Sigma factor-like helix-turn-helix protein: reading an antibody interface one trial at a time

What does a binder do with a lone aspartate that sits where a helix ends and a loop begins? That residue is the landmark of this site, on a sigma factor-like helix-turn-helix DNA-binding protein from Flavobacteriaceae. The sequence shown may be only one domain of it. The binder is an antibody Fv, and both its chains reach the aspartate. Structures and outcomes here are all computed, not measured: they are likely, but nobody has verified them.

Target sequence: MKTYSYDVPQDIFIRYQKAFEQVLDARHYEILRLRVEDGLGFSEIAKLYGLSTEYIRQCAELTFETLEQTGYVGKRVISK

Starting design, VH then VL: VH: EVQLVESGGGLVQPKGSLKLSCAASGFTFSDYEMNWVRQAPGKGLEWVARIFTKKLNYVTYYADSVKDRFTISRDDSQSMLYLQMNNLKTEDTAMYYCVRYDGSYWGQGTSVTVSS VL: DIQMTQSPASLSASVGETVTITCRASGNIGSFLAWFQQKQGKSPQLLVYNAGYLEDGVPSRFSGSGSGTQYSLKINSLQPEDFGSYYCQHYKGLIRTFGGGTKLEIK

The two are predicted to dock like this:
């Protein structure tokens, strides 16, 4: 069973950061920024907001799916 | 032009207190996480503290060496960053820099000397 | 806590030479690494972020590389103005840690 990375590559974020800020929900953009610029995990971000880790993970997945649909990113296999 | 200007340094005795200030201009201060970094005379750089933005509830983190003695804070309406330093030790002697989180802008530093 | 080991602690080189400074992290920092230059009596300046991206205005003779736990700053064709101290910094997660620094002296 394959699993996929929903991480946005750092080089893609740097290149398109302004576009992402314009097209993403403000909270979803901030979560993306924290992961890419600070290297925070979902549980660390959840603690900053006072929200559940699962909620933050779902926000990140939705962000990735949005950016994938517009051609900025593609899924990457994490494990076999 | 972006500017960060530190002030409030000086000579203080051990176990004393001092409050440093950093005045920010040339950017939207409230949008940026901020850091304090210090450098002891003739030594390397040491990260001291960070503070997040209002959107992230102004959460703070500290180096172990200053935890429970130093408090970072900010006033977004005045574009000011602060460092309250309590129970000072001789090893806190350093130049203290105000730094924007991305590391692109540093102030000139303010000197703190803790000596009996 | 991730510790940063920077080497060498000091380095002497001639104008025109190529030098490399390295940083090793005690755990994977995922390319969340910056390089700073500090000239005598001045505040540090950012050279490289995200391990390999040059800050605007930094000469192209500087380059960063590495991943995981090992990172390098390379200075090609060393110039007199490159004299000073160099620091790596990891910024993965909630805290930051600087390397011990490298003092670069020009012969």
């Amino acid at each position: 069973m394959k699993t996929y990375s929903y991480d946005v590559p750092q080089d893609i974020f740097i290149r398109y950061q302004k576009a992402f800020e314009q097209v993403l929900d403000a909270r979803h953009y901030e979560i993306l920024r924290l992961r890419v610029e600070d290297g925070l995990g979902f549980s660390e971000i959840a603690k900053l907001y006072g929200l559940s880790t699962e909620y933050i993970r779902q926000c990140a997945e939705l962000t990735f799916e949005t950016l994938e649909q517009t051609g900025y990113v593609g899924k990457r296999v994490i494990s076999k | 032009e972006v500017q960060l200007v530190e002030s409030g340094g000086g000579l203080v005795q051990p176990k004393g207190s001092l409050k440093l200030s950093c005045a920010a201009s040339g950017f939207t201060f409230s949008d940026y996480e901020m850091n304090w970094v210090r450098q002891a005379p003739g030594k390397g750089l040491e990260w001291v503290a960070r503070i997040f933005t209002k959107k992230l509830n102004y959460v703070t983190y500290y180096a172990d060496s200053v935890k429970d003695r130093f408090t970072i804070s900010r006033d977004d309406s005045q574009s000011m960053l602060y460092l309250q330093m309590n129970n000072l030790k001789t090893e806190d002697t350093a130049m203290y820099y105000c730094v924007r989180y991305d590391g692109s802008y540093w102030g000139q530093g303010t000197s703190v000397t803790v000596s009996s | 806590d991730i510790q940063m080991t920077q080497s060498p602690a000091s380095l002497s080189a001639s104008v025109g030479e190529t030098v490399t400074i390295t940083c090793r992290a005690s755990g994977n920092i995922g390319s969340f690494l910056a390089w700073f230059q500090q000239k005598q009596g001045k505040s540090p300046q950012l050279l490289v972020y995200n391990a390999g991206y040059l800050e605007d205005g930094v000469p192209s003779r500087f380059s960063g590389s590495g991943s995981g736990t090992q990172y390098s700053l390379k200075i090609n064709s060393l110039q007199p103005e490159d004299f000073g101290s160099y620091y790596c910094q990891h910024y993965k997660g909630l805290i930051r840690t600087f390397g011990g620094g490298t003092k670069l002296e020009i012969k």

Numbering runs sequentially along each chain. The aspartate is D38 of the target. In the starting model, VH R50 and VL R96 form salt bridges with it, and the backbone of VL G93 hydrogen-bonds to its backbone. Around it lie acidic E30, E37 and E44, basic R33, and a greasy patch that includes L34 and L48. Each trial below changes the best design so far, which at first is the starting design.

1. Claim: the variant with VH E33I and VL Y53I is a better binder than the best design so far. Agree or disagree? VH E33, in CDR-H1, forms a salt bridge with target R33, though it also sits near the like charges of E30 and D38. VL Y53, in CDR-L2, rests against D11 and I14. Prediction: disagree; it binds much worse, and the best design so far stays. The model settles on no reliable placement for the variant, so contacts cannot explain the result. One likely factor is that isoleucine has no charge to offer R33.

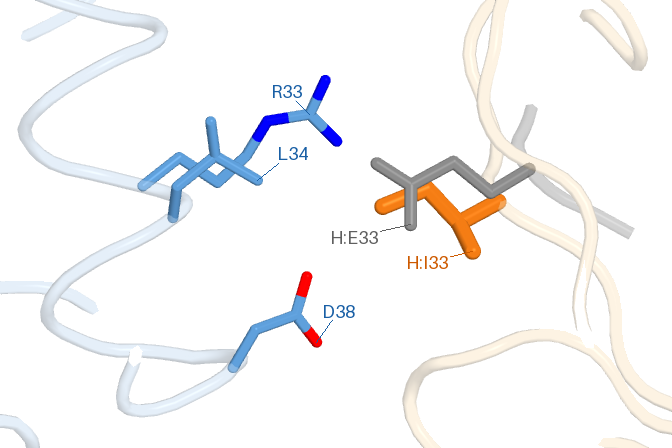
VH E33I near target R33, L34 and D38, with the old side chain gray, the new one orange and the target's residues blue. Dashes in these pictures mark polar contacts in a single prediction; some don't hold up in repeat predictions, and the text doesn't count them.

2. Explain how VH E33L together with VL N50Q changes binding to the target. The same glutamate and its salt bridge to R33 are at stake, while VL N50, in CDR-L2, only grazes Q10 and I14. Prediction: the pair erodes binding severely, and the best design so far is kept. Again no dependable pose emerges. Leucine, like isoleucine, is uncharged, which probably leaves R33 without its partner, but the share owed to N50Q is unknown.

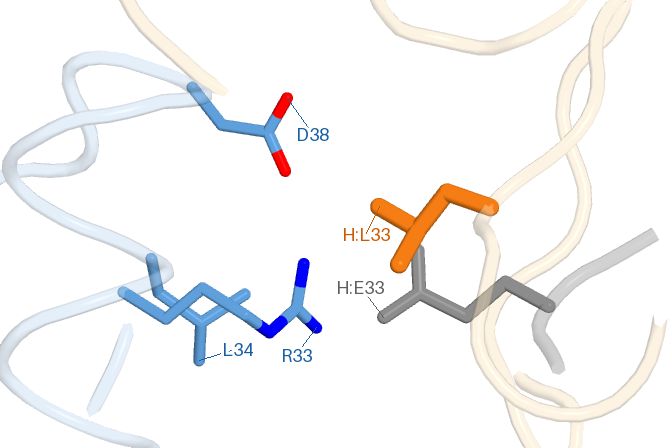
VH E33L near target R33, L34 and D38.

3. Consider three substitutions together: VH V59I, VL F32L and VL N50D. Do they raise, lower or preserve binding? V59, in CDR-H2, lies against L48. F32, in CDR-L1, spreads over Q10, V36, E37, D38 and G39. N50 has its slight contact with Q10 and I14. Prediction: they lower it by a wide margin, so nothing is carried forward. The model gives no trustworthy pose to read. The loss of F32's aromatic ring is a plausible contributor, but three changes at once hide the culprit.

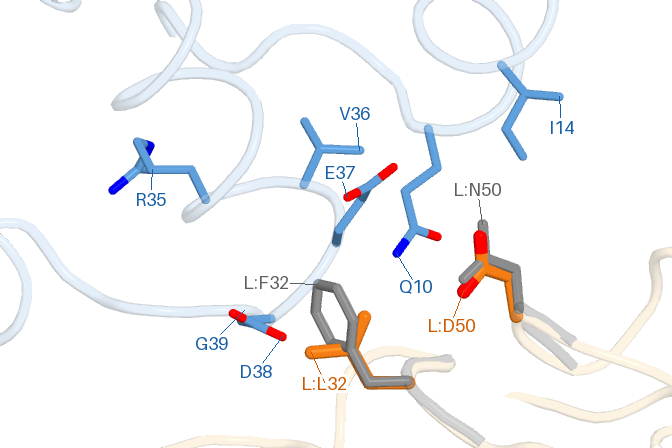
VL F32L and N50D, the variant laid onto the earlier design's pose, near target Q10, I14, R35, V36, E37, D38 and G39.

4. Claim: VH E33Q with VH N57L gives a better binder than the best design so far. Agree or disagree? Glutamine keeps the size and polarity of E33 but not its charge. The side chain of N57, in CDR-H2, hydrogen-bonds to the backbone of L48. Prediction: disagree; it binds far worse, and the best design so far stands. No firm pose is available. Both substitutions remove something plain, a charge at 33 and hydrogen-bonding ability at 57, and either loss could matter.

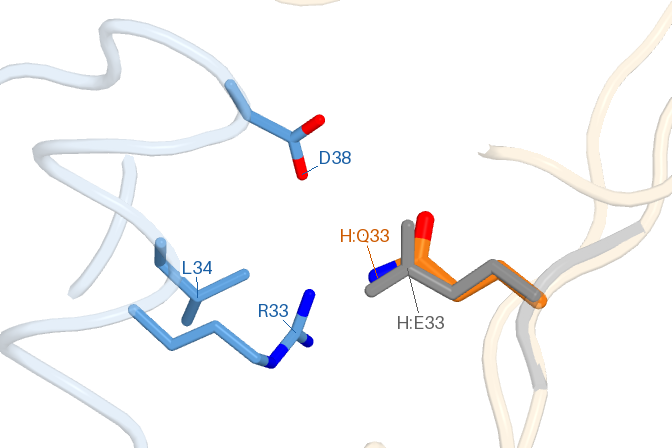
VH E33Q, the variant laid onto the earlier design's pose, near target R33, L34 and D38.

5. Explain how VH F52E with VL R96K changes binding. F52, in CDR-H2, sits against L48, and R96, in CDR-L3, holds its salt bridge with D38. Prediction: binding is badly eroded, and the pair is dropped. The pose is too uncertain to show why. A charged glutamate is a poor match for greasy L48, whereas K96 at least keeps the positive charge; still, the trial does not separate the two.

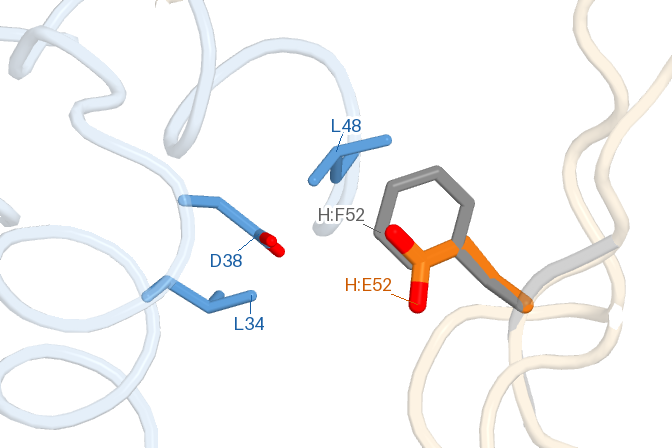
VH F52E, the variant laid onto the earlier design's pose, near target L34, D38 and L48.

6. Consider VH E33T and VH K55S. Do they raise, lower or preserve binding? E33 has its salt bridge with R33, and K55, in CDR-H2, makes only slight contact with Y49. Prediction: they lower it, clearly though not as drastically as the substitutions above, and the best design so far is unchanged. The model offers no reliable contacts. Threonine is polar but uncharged, so the missing charge opposite R33 remains a reasonable suspicion.

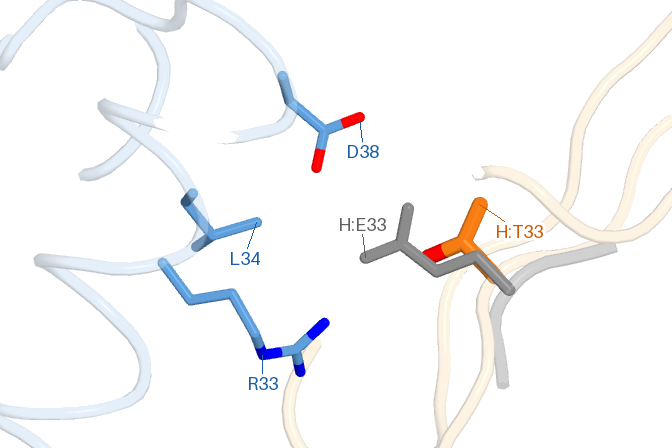
VH E33T near target R33, L34 and D38.

7. Claim: VH K55M with VH Y101K makes a better binder. Agree or disagree? K55 has that slight contact with Y49, and Y101, in CDR-H3, hydrogen-bonds to E37. Prediction: agree; it binds better, and this becomes the best design so far. M55 now nestles against A26, E30 and Y49, while K101 forms salt bridges with E37 and D38 despite lying near the like charge of R33. Greasy contact at 55 and opposite charges at 101 probably both help, but the trial credits only the pair.

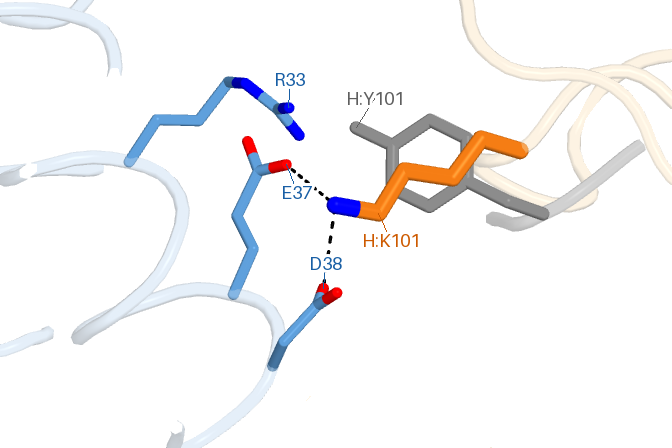
VH Y101K near target R33, E37 and D38.

8. Explain how VL G93A and VL L94R change binding. Both sit in CDR-L3: the backbone of G93 hydrogen-bonds to the backbone of D38, and L94 lies against L40. Prediction: they erode binding heavily, and neither is kept. A93 loses the backbone bond, and R94 merely skims D38 and L40. M55 also loses A26. A likely reason is that a charged arginine suits L40 less well than leucine does, on top of the lost bond.

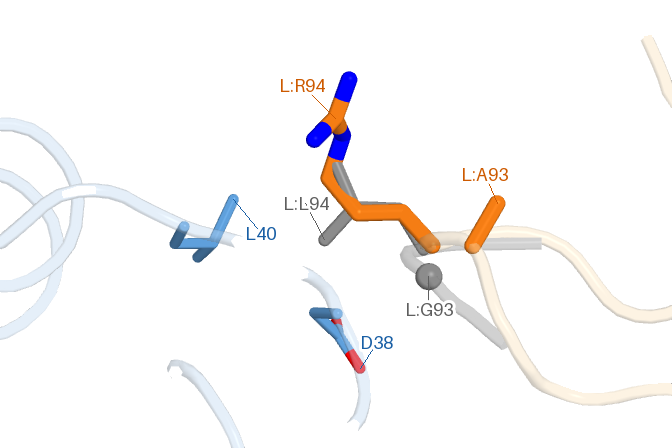
VL L94R and G93A, the old binder laid onto the new pose, near target D38 and L40.

9. Consider VH L56F and VL F32A. Do they raise, lower or preserve binding? L56, in CDR-H2, touches E30, L34 and Y49; F32 covers V36, E37, D38 and G39. Prediction: they lower it greatly, and the best design so far holds. F56 keeps its neighbors and adds L48, so its contacts do not account for the drop. A32 only brushes E37, and K101 loses its salt bridge with D38. The small alanine is probably too little to replace the ring.

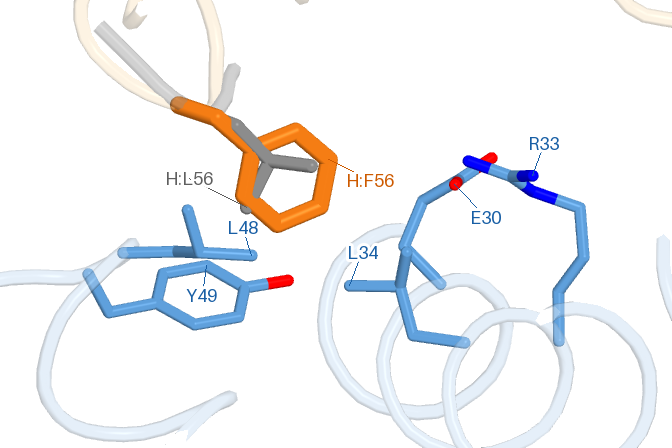
VH L56F near target E30, R33, L34, L48 and Y49.

10. Claim: VH L56Q with VL F32Y improves on the best design so far. Agree or disagree? The same two residues change, L56 with its contacts to E30, L34 and Y49, and F32 with its broad cover of V36 to G39. Prediction: agree; it binds better and becomes the best design so far. Q56 hydrogen-bonds to E30 and Y49 while still touching L34, L48 and Y49. Y32 keeps F32's contacts, and its side chain hydrogen-bonds to the backbone of R35 and V36. Added polarity without lost contact is the likely gain, shared between the two.

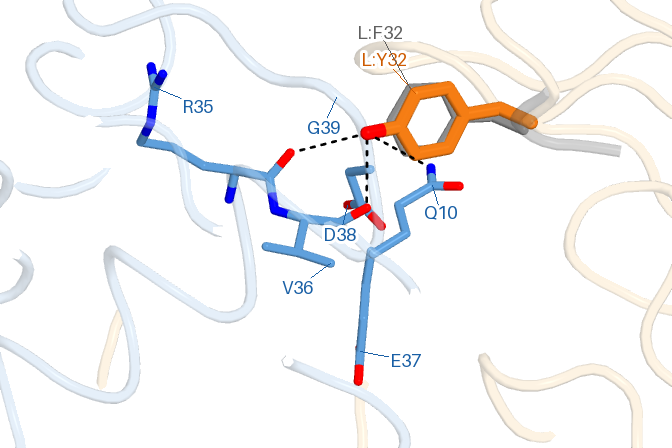
VL F32Y near target Q10, R35, V36, E37, D38 and G39.

11. Explain how VH E33M, VH R50N and VH M55K together change binding. E33 pairs with R33, R50 pairs with D38, and M55 rests on A26 and E30. Prediction: they erode it severely, and all three are discarded. M33 and N50 have no lasting contact with the target, and K55 only skims L48 and Y49. Two lost salt bridges are the likeliest cause, though the trial cannot rank the three.

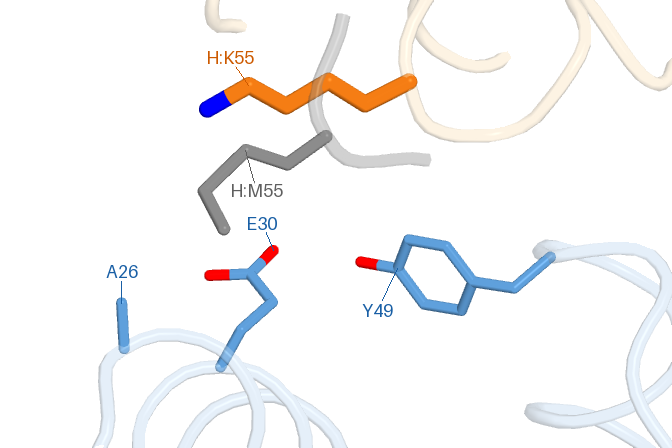
VH M55K near target A26, E30 and Y49.

12. Consider VH Q56Y, VL Y32Q and VL G93V. Do they raise, lower or preserve binding? Q56 hydrogen-bonds to E30 and Y49, Y32 covers V36 to G39, and G93 makes its backbone bond with D38. Prediction: they lower it sharply, so the best design so far remains. No pose is dependable enough to assign blame. Q32 is polar but not aromatic, which may be part of the trouble.

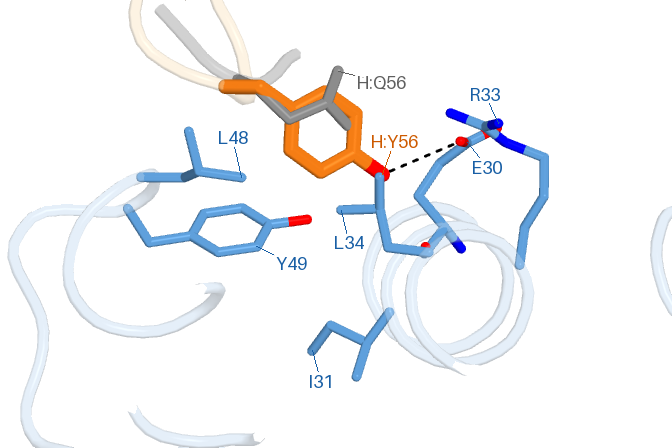
VH Q56Y near target E30, I31, R33, L34, L48 and Y49.

13. Claim: VH E33I with VL Y91H makes a better binder. Agree or disagree? E33 has its salt bridge to R33, and Y91, in CDR-L3, lightly touches E37 and D38. Prediction: disagree; it binds much worse and is not carried forward. H91 does gain a side-chain hydrogen bond to the backbone of E37. But I33 only grazes R33 and L34, R50 loses its salt bridge with D38, and N57 loses its bond to L48. The uncharged residue at 33 is the likelier source of harm.

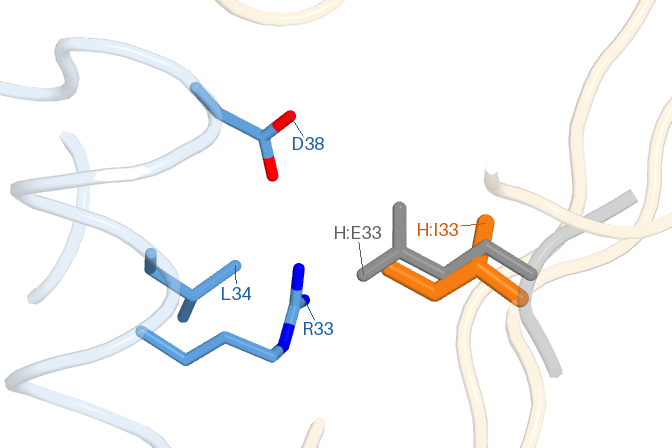
VH E33I near target R33, L34 and D38.

14. Explain how VH M55L with VL Y91A changes binding. M55 rests on A26 and E30, and Y91 has its light contact with E37 and D38. Prediction: the pair erodes binding, plainly but not hugely, and the best design so far is retained. L55 keeps E30 but loses A26, while A91 touches as lightly as before. K101 also loses its salt bridge with D38, and VH D102 comes near that like charge. This weaker charge balance probably contributes.

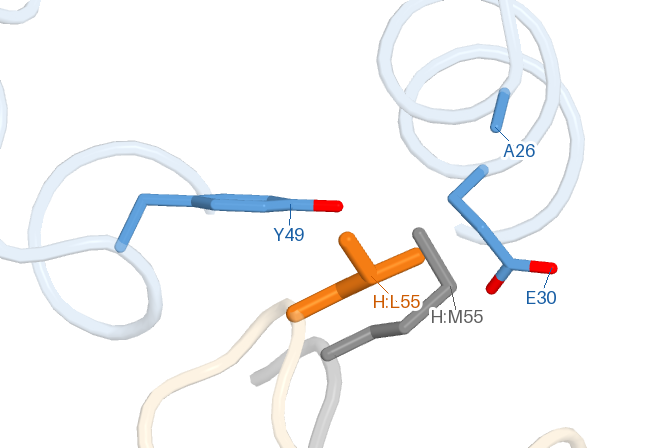
VH M55L near target A26, E30 and Y49.

15. Consider VH Q56Y, VL N50M and VL R96H. Do they raise, lower or preserve binding? Q56 has its hydrogen bonds to E30 and Y49, N50 grazes I14, and R96 holds its salt bridge with D38. Prediction: they lower it by a large margin, and none is adopted. Y56 keeps both hydrogen bonds but loses L48, and M50 gains contact with Q10 and I14. H96 has no stable contact at all. The lost charge pairing with D38 is the most likely reason.

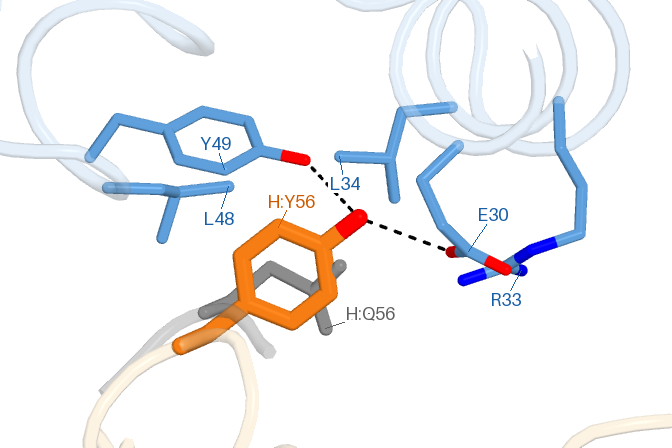
VH Q56Y near target E30, R33, L34, L48 and Y49.

16. Claim: VH T53L, VL E55A and VL Y91H together beat the best design so far. Agree or disagree? T53, in CDR-H2, and E55, in CDR-L2, have no lasting contact with the target, and Y91 touches E37 and D38 lightly. Prediction: agree; it binds better and becomes the best design so far. L53 now lies against E30, H91 hydrogen-bonds to the backbone of E37, and A55 still touches nothing. M55 also reaches Y49. The new contacts at 53 and 91 probably help, but no variant isolates either.

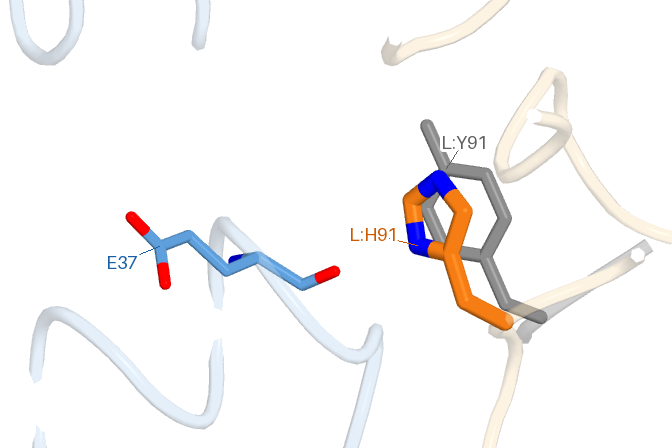
VL Y91H near target E37.

That variant is the overall best. It carries T53L, K55M, L56Q and Y101K in VH, and F32Y, E55A and Y91H in VL, and it is predicted to bind far better than the starting design.

Final design, VH then VL: VH: EVQLVESGGGLVQPKGSLKLSCAASGFTFSDYEMNWVRQAPGKGLEWVARIFLKMQNYVTYYADSVKDRFTISRDDSQSMLYLQMNNLKTEDTAMYYCVRKDGSYWGQGTSVTVSS VL: DIQMTQSPASLSASVGETVTITCRASGNIGSYLAWFQQKQGKSPQLLVYNAGYLADGVPSRFSGSGSGTQYSLKINSLQPEDFGSYYCQHHKGLIRTFGGGTKLEIK

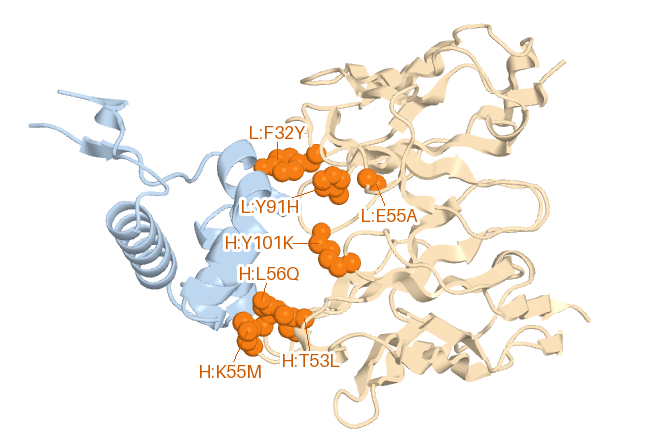
The whole final complex, target pale blue and binder pale orange, with the side chains that differ from the start as orange spheres.

So what does this target want from a binder? The predictions favor opposite charges around the landmark: VH R50 and VL R96 for D38, and VH E33 for R33. Every uncharged residue tried at VH 33 comes with a loss, though always beside another substitution. Even lysine at VL 96 appears in a failed pair, so charge alone may not be enough there. VH K101 arrives with a gain, but its salt bridges are absent from the final model, so its role is less certain.

At VL 32 the predictions favor an aromatic ring, best as tyrosine; leucine, alanine and glutamine all appear in much weaker variants. VL G93 is best left as glycine, and VL L94 as a greasy partner for L40, though they were tested together. At VH 55, methionine looks better than lysine, serine or leucine, and at VH 56, glutamine looks better than leucine, phenylalanine or tyrosine, always with other changes alongside. F52 and V59 in VH supply greasy contact for L48, and N57 a side-chain hydrogen bond to the backbone nearby. VL H91 is promising but not decisive, since it appears in both a failed and a successful trial. Above all, the predictions advise against giving up the charges that face D38 and R33, or the ring at VL 32.